# Nanobody changes against a bacterial protein annotated as an NMDAR2C subunit

Target, annotated as N-methyl-D-aspartate receptor subunit NMDAR2C (possibly a single domain): MRMSDNTMPGGVLDYDRFQLVWGRCLLDSAIDESAAIHQHLIDSYSEPQRFYHTLDHIEHCLSLFDKIRSEVENPEALELAIWYHDVVYTPGAKDNEQLSADQFMAISNGVFDDALRDTIYRHIMATVHEVSEIKNTDTQYMLDIDLSSFGLPWPEFIRDSDNLRLEMKGQSDAVFYQKQAAFQDKLFGQPRFFKSEYFYRKYETQARQNRSEYIETIRHKCNLVDK

Starting nanobody, numbered sequentially like the target: QVQLQQSGGGLVQAGGSLRLSCAASGRTSSIVITGWFRQAPGKEREFVGGIHLILKRTTYADSVRGRFTISRDDAKATVYLQMNSLKPEDTAVYYCATDSLKGLPDIEEDYGIWGQGTQVTVSS

A model of the two together, with the target as the first chain:
């Protein structure tokens, strides 16, 4: 499927849509700064070090959100968490999610109520993808949306994997693919890779097939480096 | 995780100009606010001017408004303070500061990371 222009009017990334979700969250006393904030988000996801963590990733996530929106308890919180979850990104850094959540908390202080801010913060922090039991169903959707690339048809999955490789130019193939295999071993070692029923039913089988094929592919790359 | 390196400063005659630089390194894309403060001998440190890097909004102390200008170079992660029409009263040690968690550029307590300071001396 051809990707639309990310910021075109009527697209999922356009300002009018962002303004509506931001505006619904505003405290009565808050000034609507959504125009500057939307532009900042666009600029952040357009940074030159990003090959996977781009506007295309956010567009993909928002498009999936739209398909399950009616099942989301707090759709405004989830939509904003999608926008912010990778806003701060340095390839290989271990605190990208924390710094992204921190930026949201800084900009939303005095702008949104604290319960909403805490909900969005927790969604962003969950995208560290630590193995843990997540009981909140909206957070389960956040995690599934963020990892949905694993469930795509193989050509799209491998393109996304190659884009992640391009972000890690400072790592050897051996180091990069070992870390990827370890990450996948943690998540696919669970009974379900996807947490929600929607994503499990629709994407789980393909994700497990993609992981198996990927492991065979990277085994060859690691063997070449070892030799 | 963020470090600041200041440069610029020195001695200048009244009416002259100087530009101070505040270069950030480390996780610089996390920075939300950058501000300039100054402390003259025997006085408390005071706010000079600041910028909210996300909202792209500057604010200035009344004593410098119209004479000082804050600008930035995002590629270099550097914020500048251009000081024009300098007066002997502007003589002070100037500090830049940043924060990644707070969003009020004119509140000194909101800044968690501070530069080393640079002396500006304006002679009569």
């Amino acid at each position: 499927m051809r990707m639309s222009d990310n910021t075109m009017p009527g697209g999922v990334l356009d300002y009018d849509r962002f303004q509506l979700v931001w505006g619904r969250c505003l405290l009565d006393s808050a000034i609507d700064e959504s125009a500057a904030i939307h532009q900042h988000l666009i600029d952040s996801y357009s940074e030159p070090q990003r090959f996977y963590h781009t506007l295309d990733h956010i567009e993909h996530c928002l498009s999936l959100f739209d398909k399950i929106r009616s099942e989301v308890e707090n759709p405004e919180a989830l939509e904003l968490a999608i926008w912010y979850h990778d806003v701060v990104y340095t390839p290989g850094a271990k605190d990208n999610e924390q710094l992204s959540a921190d930026q949201f908390m800084a900009i939303s202080n005095g702008v949104f109520d604290d319960a909403l801010r805490d909900t969005i913060y927790r969604h962003i922090m969950a995208t560290v993808h630590e193995v843990s039991e997540i009981k909140n169903t909206d957070t389960q959707y956040m995690l599934d949306i963020d990892l949905s690339s694993f469930g795509l048809p193989w050509p799209e999955f491998i393109r996304d994997s190659d884009n992640l490789r391009l972000e890690m130019k400072g790592q050897s193939d051996a180091v990069f693919y070992q870390k990827q295999a370890a990450f996948q071993d943690k998540l696919f070692g669970q009974p379900r890779f996807f947490k929600s029923e929607y994503f499990y039913r629709k994407y789980e089988t393909q994700a497990r097939q993609n992981r198996s094929e990927y492991i065979e592919t990277i085994r060859h790359k690691c063997n070449l480096v070892d030799k | 995780q963020v470090q600041l390196q200041q440069s610029g400063g020195g001695l200048v005659q009244a009416g002259g100009s100087l530009r101070l630089s505040c270069a950030a390194s480390g996780r610089t894309s996390s920075i939300v606010i950058t501000g300039w403060f100054r402390q003259a001998p025997g006085k408390e440190r005071e706010f000079v001017g600041g910028i909210h890097l996300i909202l792209k909004r500057t604010t200035y102390a009344d004593s410098v408004r119209g004479r000082f200008t804050i600008s930035r170079d995002d590629a270099k992660a550097t914020v500048y303070l251009q000081m024009n029409s300098l007066k002997p009263e502007d003589t002070a040690v100037y500090y830049c500061a940043t924060d990644s968690l707070k969003g009020l550029p004119d509140i000194e307590e909101d800044y968690g990371i501070w530069g080393q300071g640079t002396q500006v001396t304006v002679s009569s």

All structures and outcomes here were computed, not measured, so even plausible effects on binding remain predictions.

## Changes at Arg27, Ser29, Ile54 and Leu55

With aspartate in place of both Arg27 and Ser29, leucine in place of Ile54 and histidine in place of Leu55, the nanobody scored far below the template, the starting design. It had no reliable pose.

In the template, Arg27 of CDR1 formed a salt bridge with target Asp95, hydrogen-bonded to Thr90 and Asn96, and lay against Leu99. Aspartate reversed its charge, plausibly repelling Asp95. In CDR2, Ile54 had rested on target His40 and Gln103, and Leu55 on Glu33, Ile37 and Ile107. No single change could be blamed.

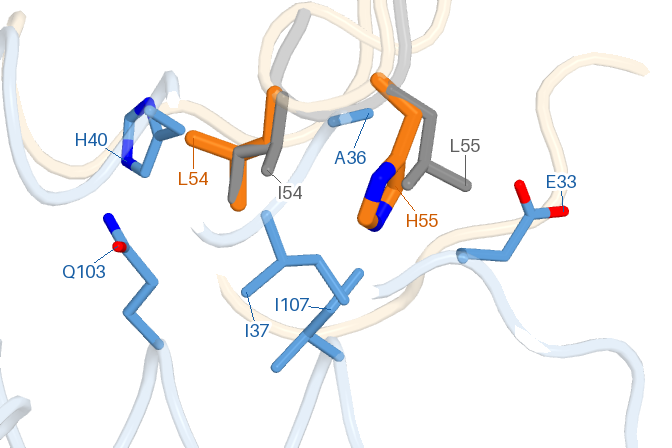
Histidine in place of Leu55 and leucine in place of Ile54, overlaid on the template's pose near target Glu33, Ile37, His40 and Gln103, with old side chains gray, new ones orange and target residues blue. Each close-up shows one of several predicted models, with close polar atoms joined by dashes; the text goes by what most predictions agree on, which may be fewer bonds.

## Isoleucine in place of Ser29

Isoleucine in place of Ser29 scored below the template. The serine had only grazed target Glu47, Val88 and Gln103, and the mutant could not be placed with confidence. A bulky, branched side chain may have suited this part of CDR1 poorly.

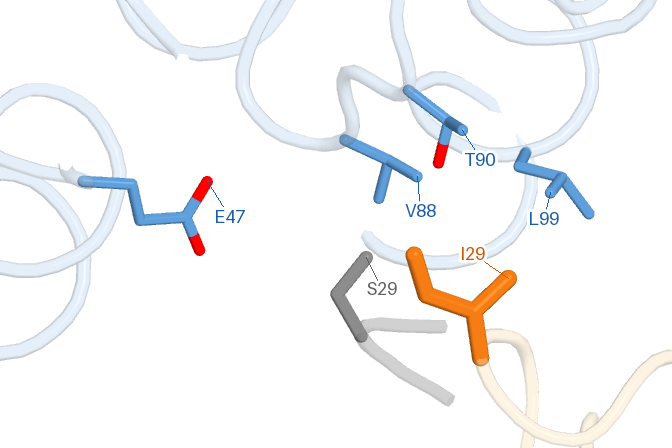
Isoleucine in place of Ser29, with target Glu47, Val88, Thr90 and Leu99.

## Leucine in place of Gly103

Putting leucine in place of Gly103 in CDR3 gave a score below the template's. The glycine had no consistent partner, whereas leucine packed against target Ala106, and binder Arg27 added packing on Thr90. These gains did not explain the drop; the loop may have needed glycine's flexibility.

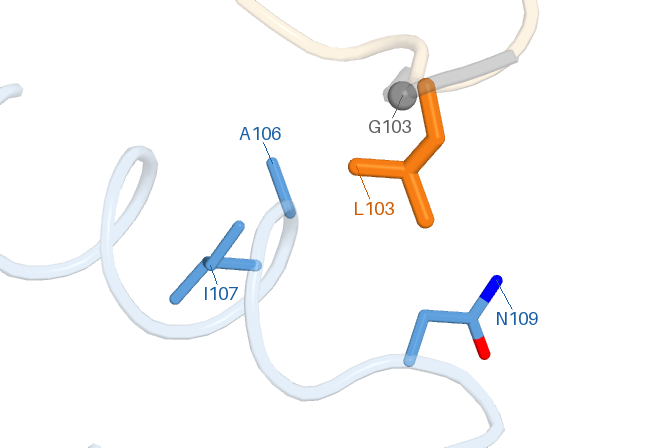
Leucine in place of Gly103, with target Ala106, Ile107 and Asn109.

## Changes at Arg27, Ser29, Ile54 and Leu55, with aromatics

A mutant with tyrosine in place of Arg27, lysine in place of Ser29, leucine in place of Ile54 and tryptophan in place of Leu55 scored far below the template. Its pose was uncertain. Tyrosine could not supply the charge that had paired with target Asp95, and tryptophan may have crowded the surface around Ile37, but the effects were inseparable.

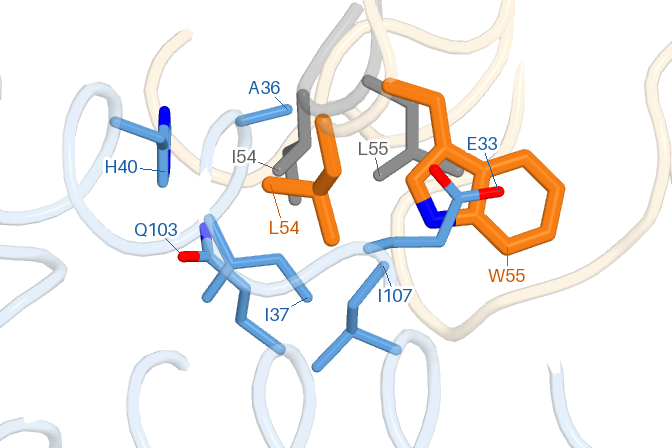
Tryptophan in place of Leu55 and leucine in place of Ile54, overlaid on the template's pose near target Glu33, Ile37, His40 and Ile107.

## Tryptophan in place of Arg27

On its own, tryptophan in place of Arg27 sent the score far below the template's. No dependable pose emerged. A neutral ring apparently could not replace arginine's salt bridge to target Asp95 and hydrogen bonds to Thr90 and Asn96.

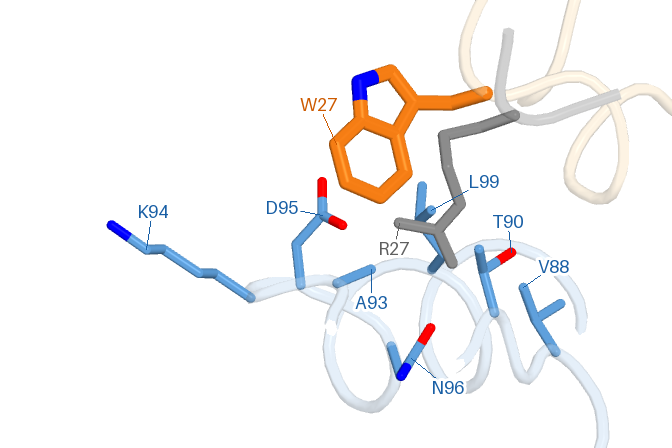
Tryptophan in place of Arg27, with target Thr90, Asp95, Asn96 and Leu99.

## Leucine in place of Arg27

Leucine in place of Arg27 also scored far below the template. It might have suited target Leu99, yet offered nothing to the polar residues nearby, and the pose was again unresolved. Since every replacement tried here lacked a positive charge, arginine's charged, hydrogen-bonding tip seemed the likely requirement.

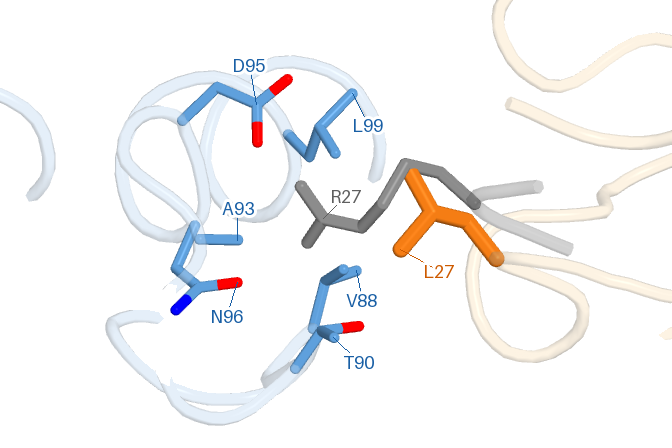
Leucine in place of Arg27, with target Thr90, Asp95, Asn96 and Leu99.

## Glycine in place of Ser29

With glycine in place of Ser29, the mutant scored above the template and replaced it. Where serine had made only glancing contacts, the glycine backbone hydrogen-bonded to target Gln103, perhaps because the loop could now bend closer. Binder Val32 gained packing on Gln103, and Lys102 a backbone hydrogen bond to target Asn109. Meanwhile, binder Leu55 lost contact with Ile107, and Leu101 with Asp102.

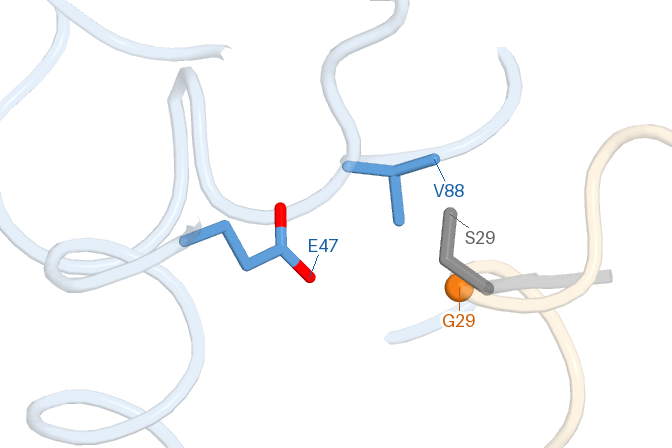
Glycine in place of Ser29, with target Glu47 and Val88.

## Changes at Gly29, Ile33, His52 and Lys102

Serine in place of Gly29, valine in place of Ile33, asparagine in place of His52 and aspartate in place of Lys102 together scored about level with the template, which was kept.

Serine gave up the hydrogen bond to target Gln103, while binder Leu55 regained Ile107. Position 33 still had no steady partner, and position 52 still only brushed Ile107. Aspartate preserved the bond to target Asn109, as a backbone interaction can survive a charge reversal. Gains and losses may have cancelled.

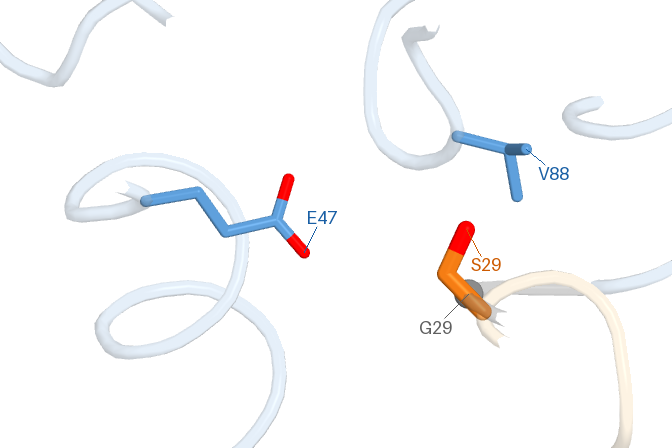
Serine in place of Gly29, with target Glu47 and Val88.

## Changes at Ser30, Ile54, Arg57 and Lys102

Combining phenylalanine in place of Ser30, glutamine in place of Ile54, lysine in place of Arg57 and glutamine in place of Lys102 produced a score far below the template's. No convincing pose was found. Phenylalanine may have been too large where serine had met target Leu99, and glutamine too polar for the packing at His40 and Gln103. Lysine retained the charge with which Arg57 had paired with target Glu33. The cause remained open.

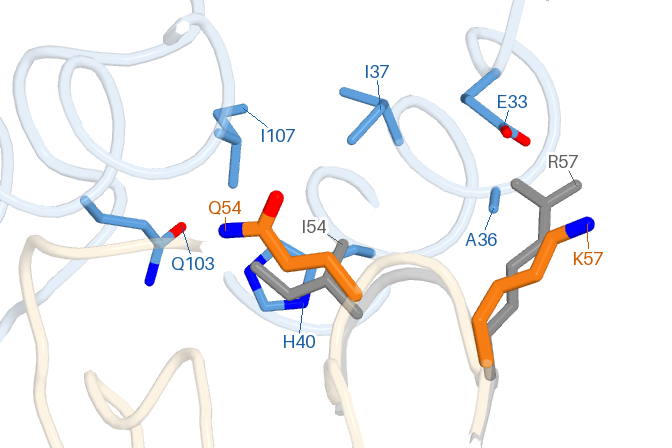
Glutamine in place of Ile54 and lysine in place of Arg57, overlaid on the template's pose near target Glu33, Ile37, His40 and Gln103.

## Changes at Thr34, Arg57, Lys102 and Leu104

Methionine in place of Thr34, lysine in place of Arg57, glycine in place of Lys102 and arginine in place of Leu104 lifted the score above the template's. All four were carried into the new template.

Lys57 kept the salt bridge to target Glu33, and binder Ser30 gained packing on Asp102. Gly102 lost the backbone bond to target Asn109, only skimming that residue and Ala106. Arg104 grazed Asn109 as leucine had, and position 34 still had no lasting contact. The contacts left the gain largely unexplained, and no one change could be credited.

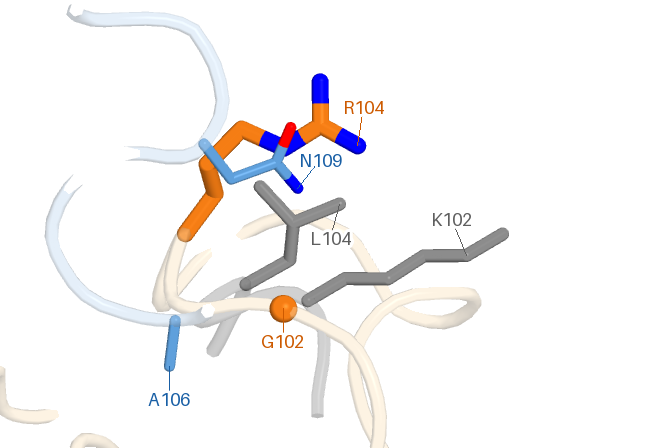
Glycine in place of Lys102 and arginine in place of Leu104, with target Ala106 and Asn109.

## Aspartate in place of Arg104

Aspartate in place of Arg104 scored far below the template. The faint contact with target Asn109 disappeared, while binder Ile54 gained packing on Ile107. Such small shifts hardly accounted for the fall. A negative charge may have been unwelcome near this acidic target, or may have disturbed CDR3.

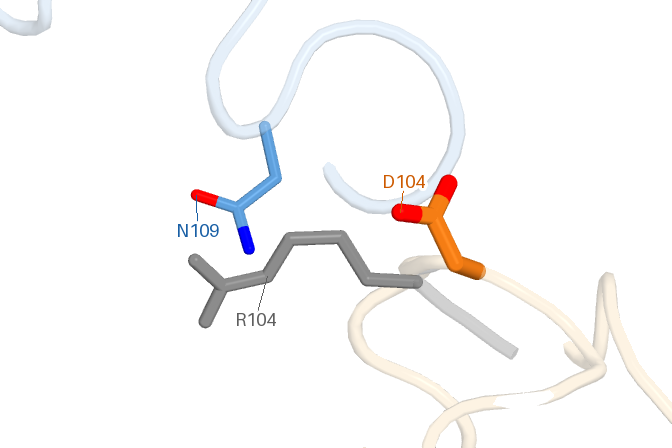
Aspartate in place of Arg104, with target Asn109.

## Aspartate in place of Gly29

The mutant with aspartate in place of Gly29 scored below the template. It traded the backbone bond to target Gln103 for packing on Val88 and a hydrogen bond to Thr90. Binder Leu101 regained target Asp102 as Ser30 lost it. The new contacts apparently did not repay the loss of glycine's fit.

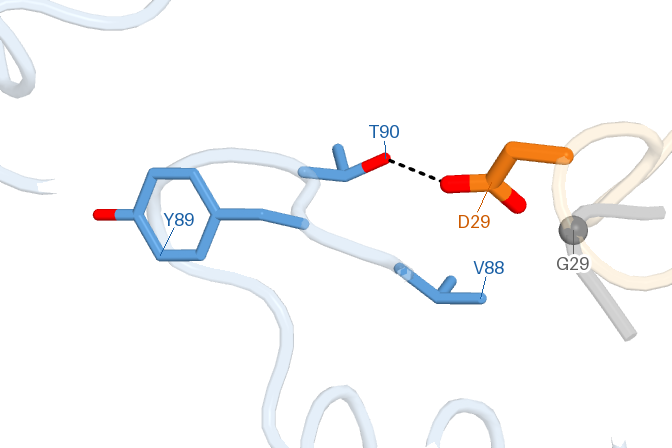
Aspartate in place of Gly29, with target Val88, Tyr89 and Thr90.

## Glycine in place of Val32

Glycine in place of Val32 left the score far below the template's. Valine had packed against target Gln103 and Ala106; glycine held neither, and binder Ser30 lost Asp102. The valine probably seated CDR1 against this helix.

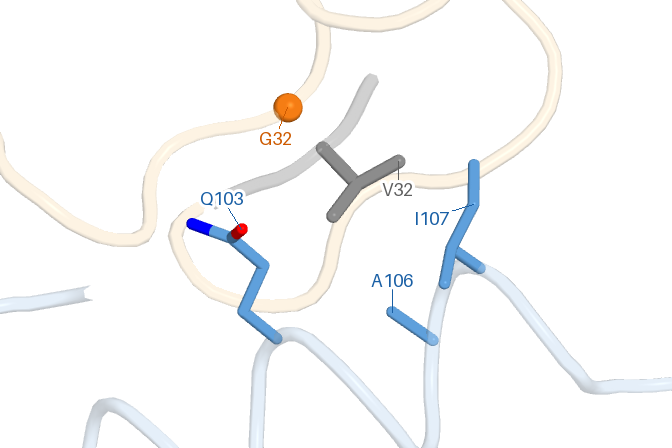
Glycine in place of Val32, with target Gln103, Ala106 and Ile107.

## Changes at Gly29, Ser30, Leu55 and Gly103

With aspartate in place of Gly29, isoleucine in place of Ser30, threonine in place of Leu55 and serine in place of Gly103, the mutant scored far below the template. It lacked a trustworthy pose. The aspartate had already cost something alone. Isoleucine may also have crowded target Leu99 and Asp102, and threonine may have fallen short of Glu33 and Ile37. Gly103 had only skirted target Ala106 and Asn109.

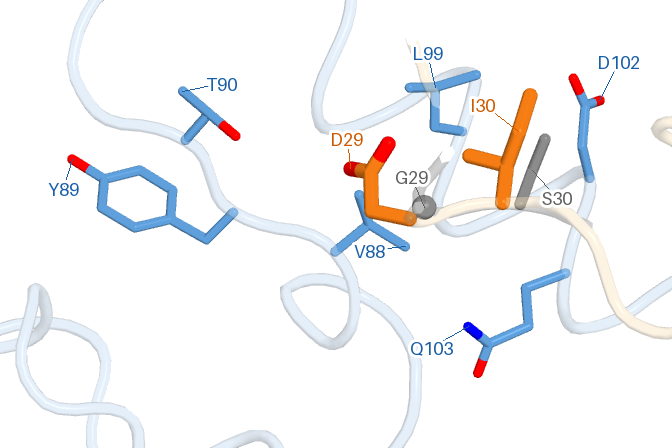
Isoleucine in place of Ser30 and aspartate in place of Gly29, overlaid on the template's pose near target Val88, Thr90, Leu99 and Asp102.

## Alanine in place of Ser30

Alanine in place of Ser30 scored about even with the template and was not adopted. Like serine, it packed on target Leu99 and Asp102, and binder Leu101 regained Asp102. The hydroxyl therefore seemed dispensable.

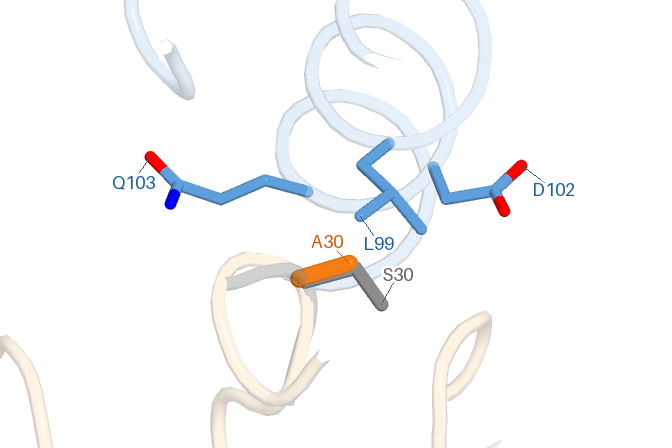
Alanine in place of Ser30, with target Leu99, Asp102 and Gln103.

## Isoleucine in place of Val32

Isoleucine in place of Val32 brought the score below the template's. It still packed on target Gln103 and Ala106, but binder Ser30 lost Asp102. The extra carbon may have nudged CDR1 away, suggesting that valine was about the size this site accepted.

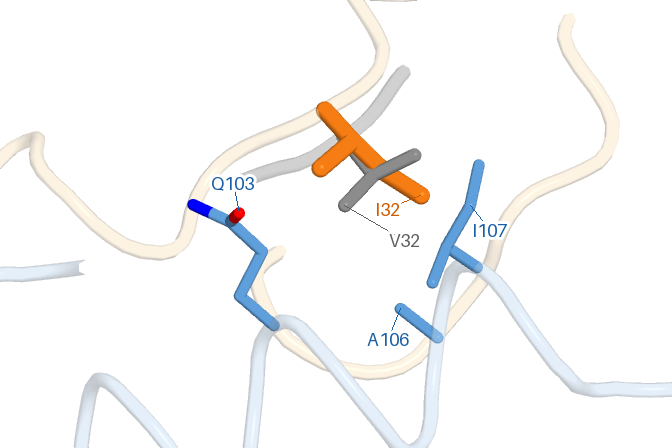
Isoleucine in place of Val32, with target Gln103, Ala106 and Ile107.

## The final design and what the predictions favor

The best design carried Gly29, Met34, Lys57, Gly102 and Arg104. It scored far above the start, with a moderately confident predicted interface.

Final sequence: QVQLQQSGGGLVQAGGSLRLSCAASGRTGSIVIMGWFRQAPGKEREFVGGIHLILKKTTYADSVRGRFTISRDDAKATVYLQMNSLKPEDTAVYYCATDSLGGRPDIEEDYGIWGQGTQVTVSS

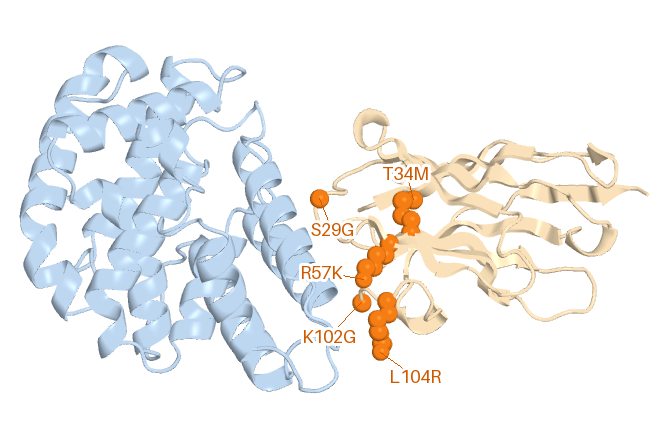
The final complex, with the target pale blue, the nanobody pale orange and side chains that differ from the start as orange spheres.

In CDR1, the predictions favored arginine at 27 for target Thr90, Asp95, Asn96 and Leu99; glycine at 29, its backbone bonded to Gln103; serine or alanine at 30 against Leu99 and Asp102; and valine at 32 against Gln103 and Ala106.

In CDR2, the favored design kept aliphatic Ile54 against target His40 and Gln103, Leu55 against Glu33 and Ile37, and a positive residue at 57 for Glu33. These positions were changed only in combinations, so their requirements were less certain.

On the binder, the predictions argued against hydrophobic replacements for Arg27, isoleucine or aspartate at 29, shrinking or enlarging Val32, leucine at 103 and aspartate at 104, even where a change added contacts.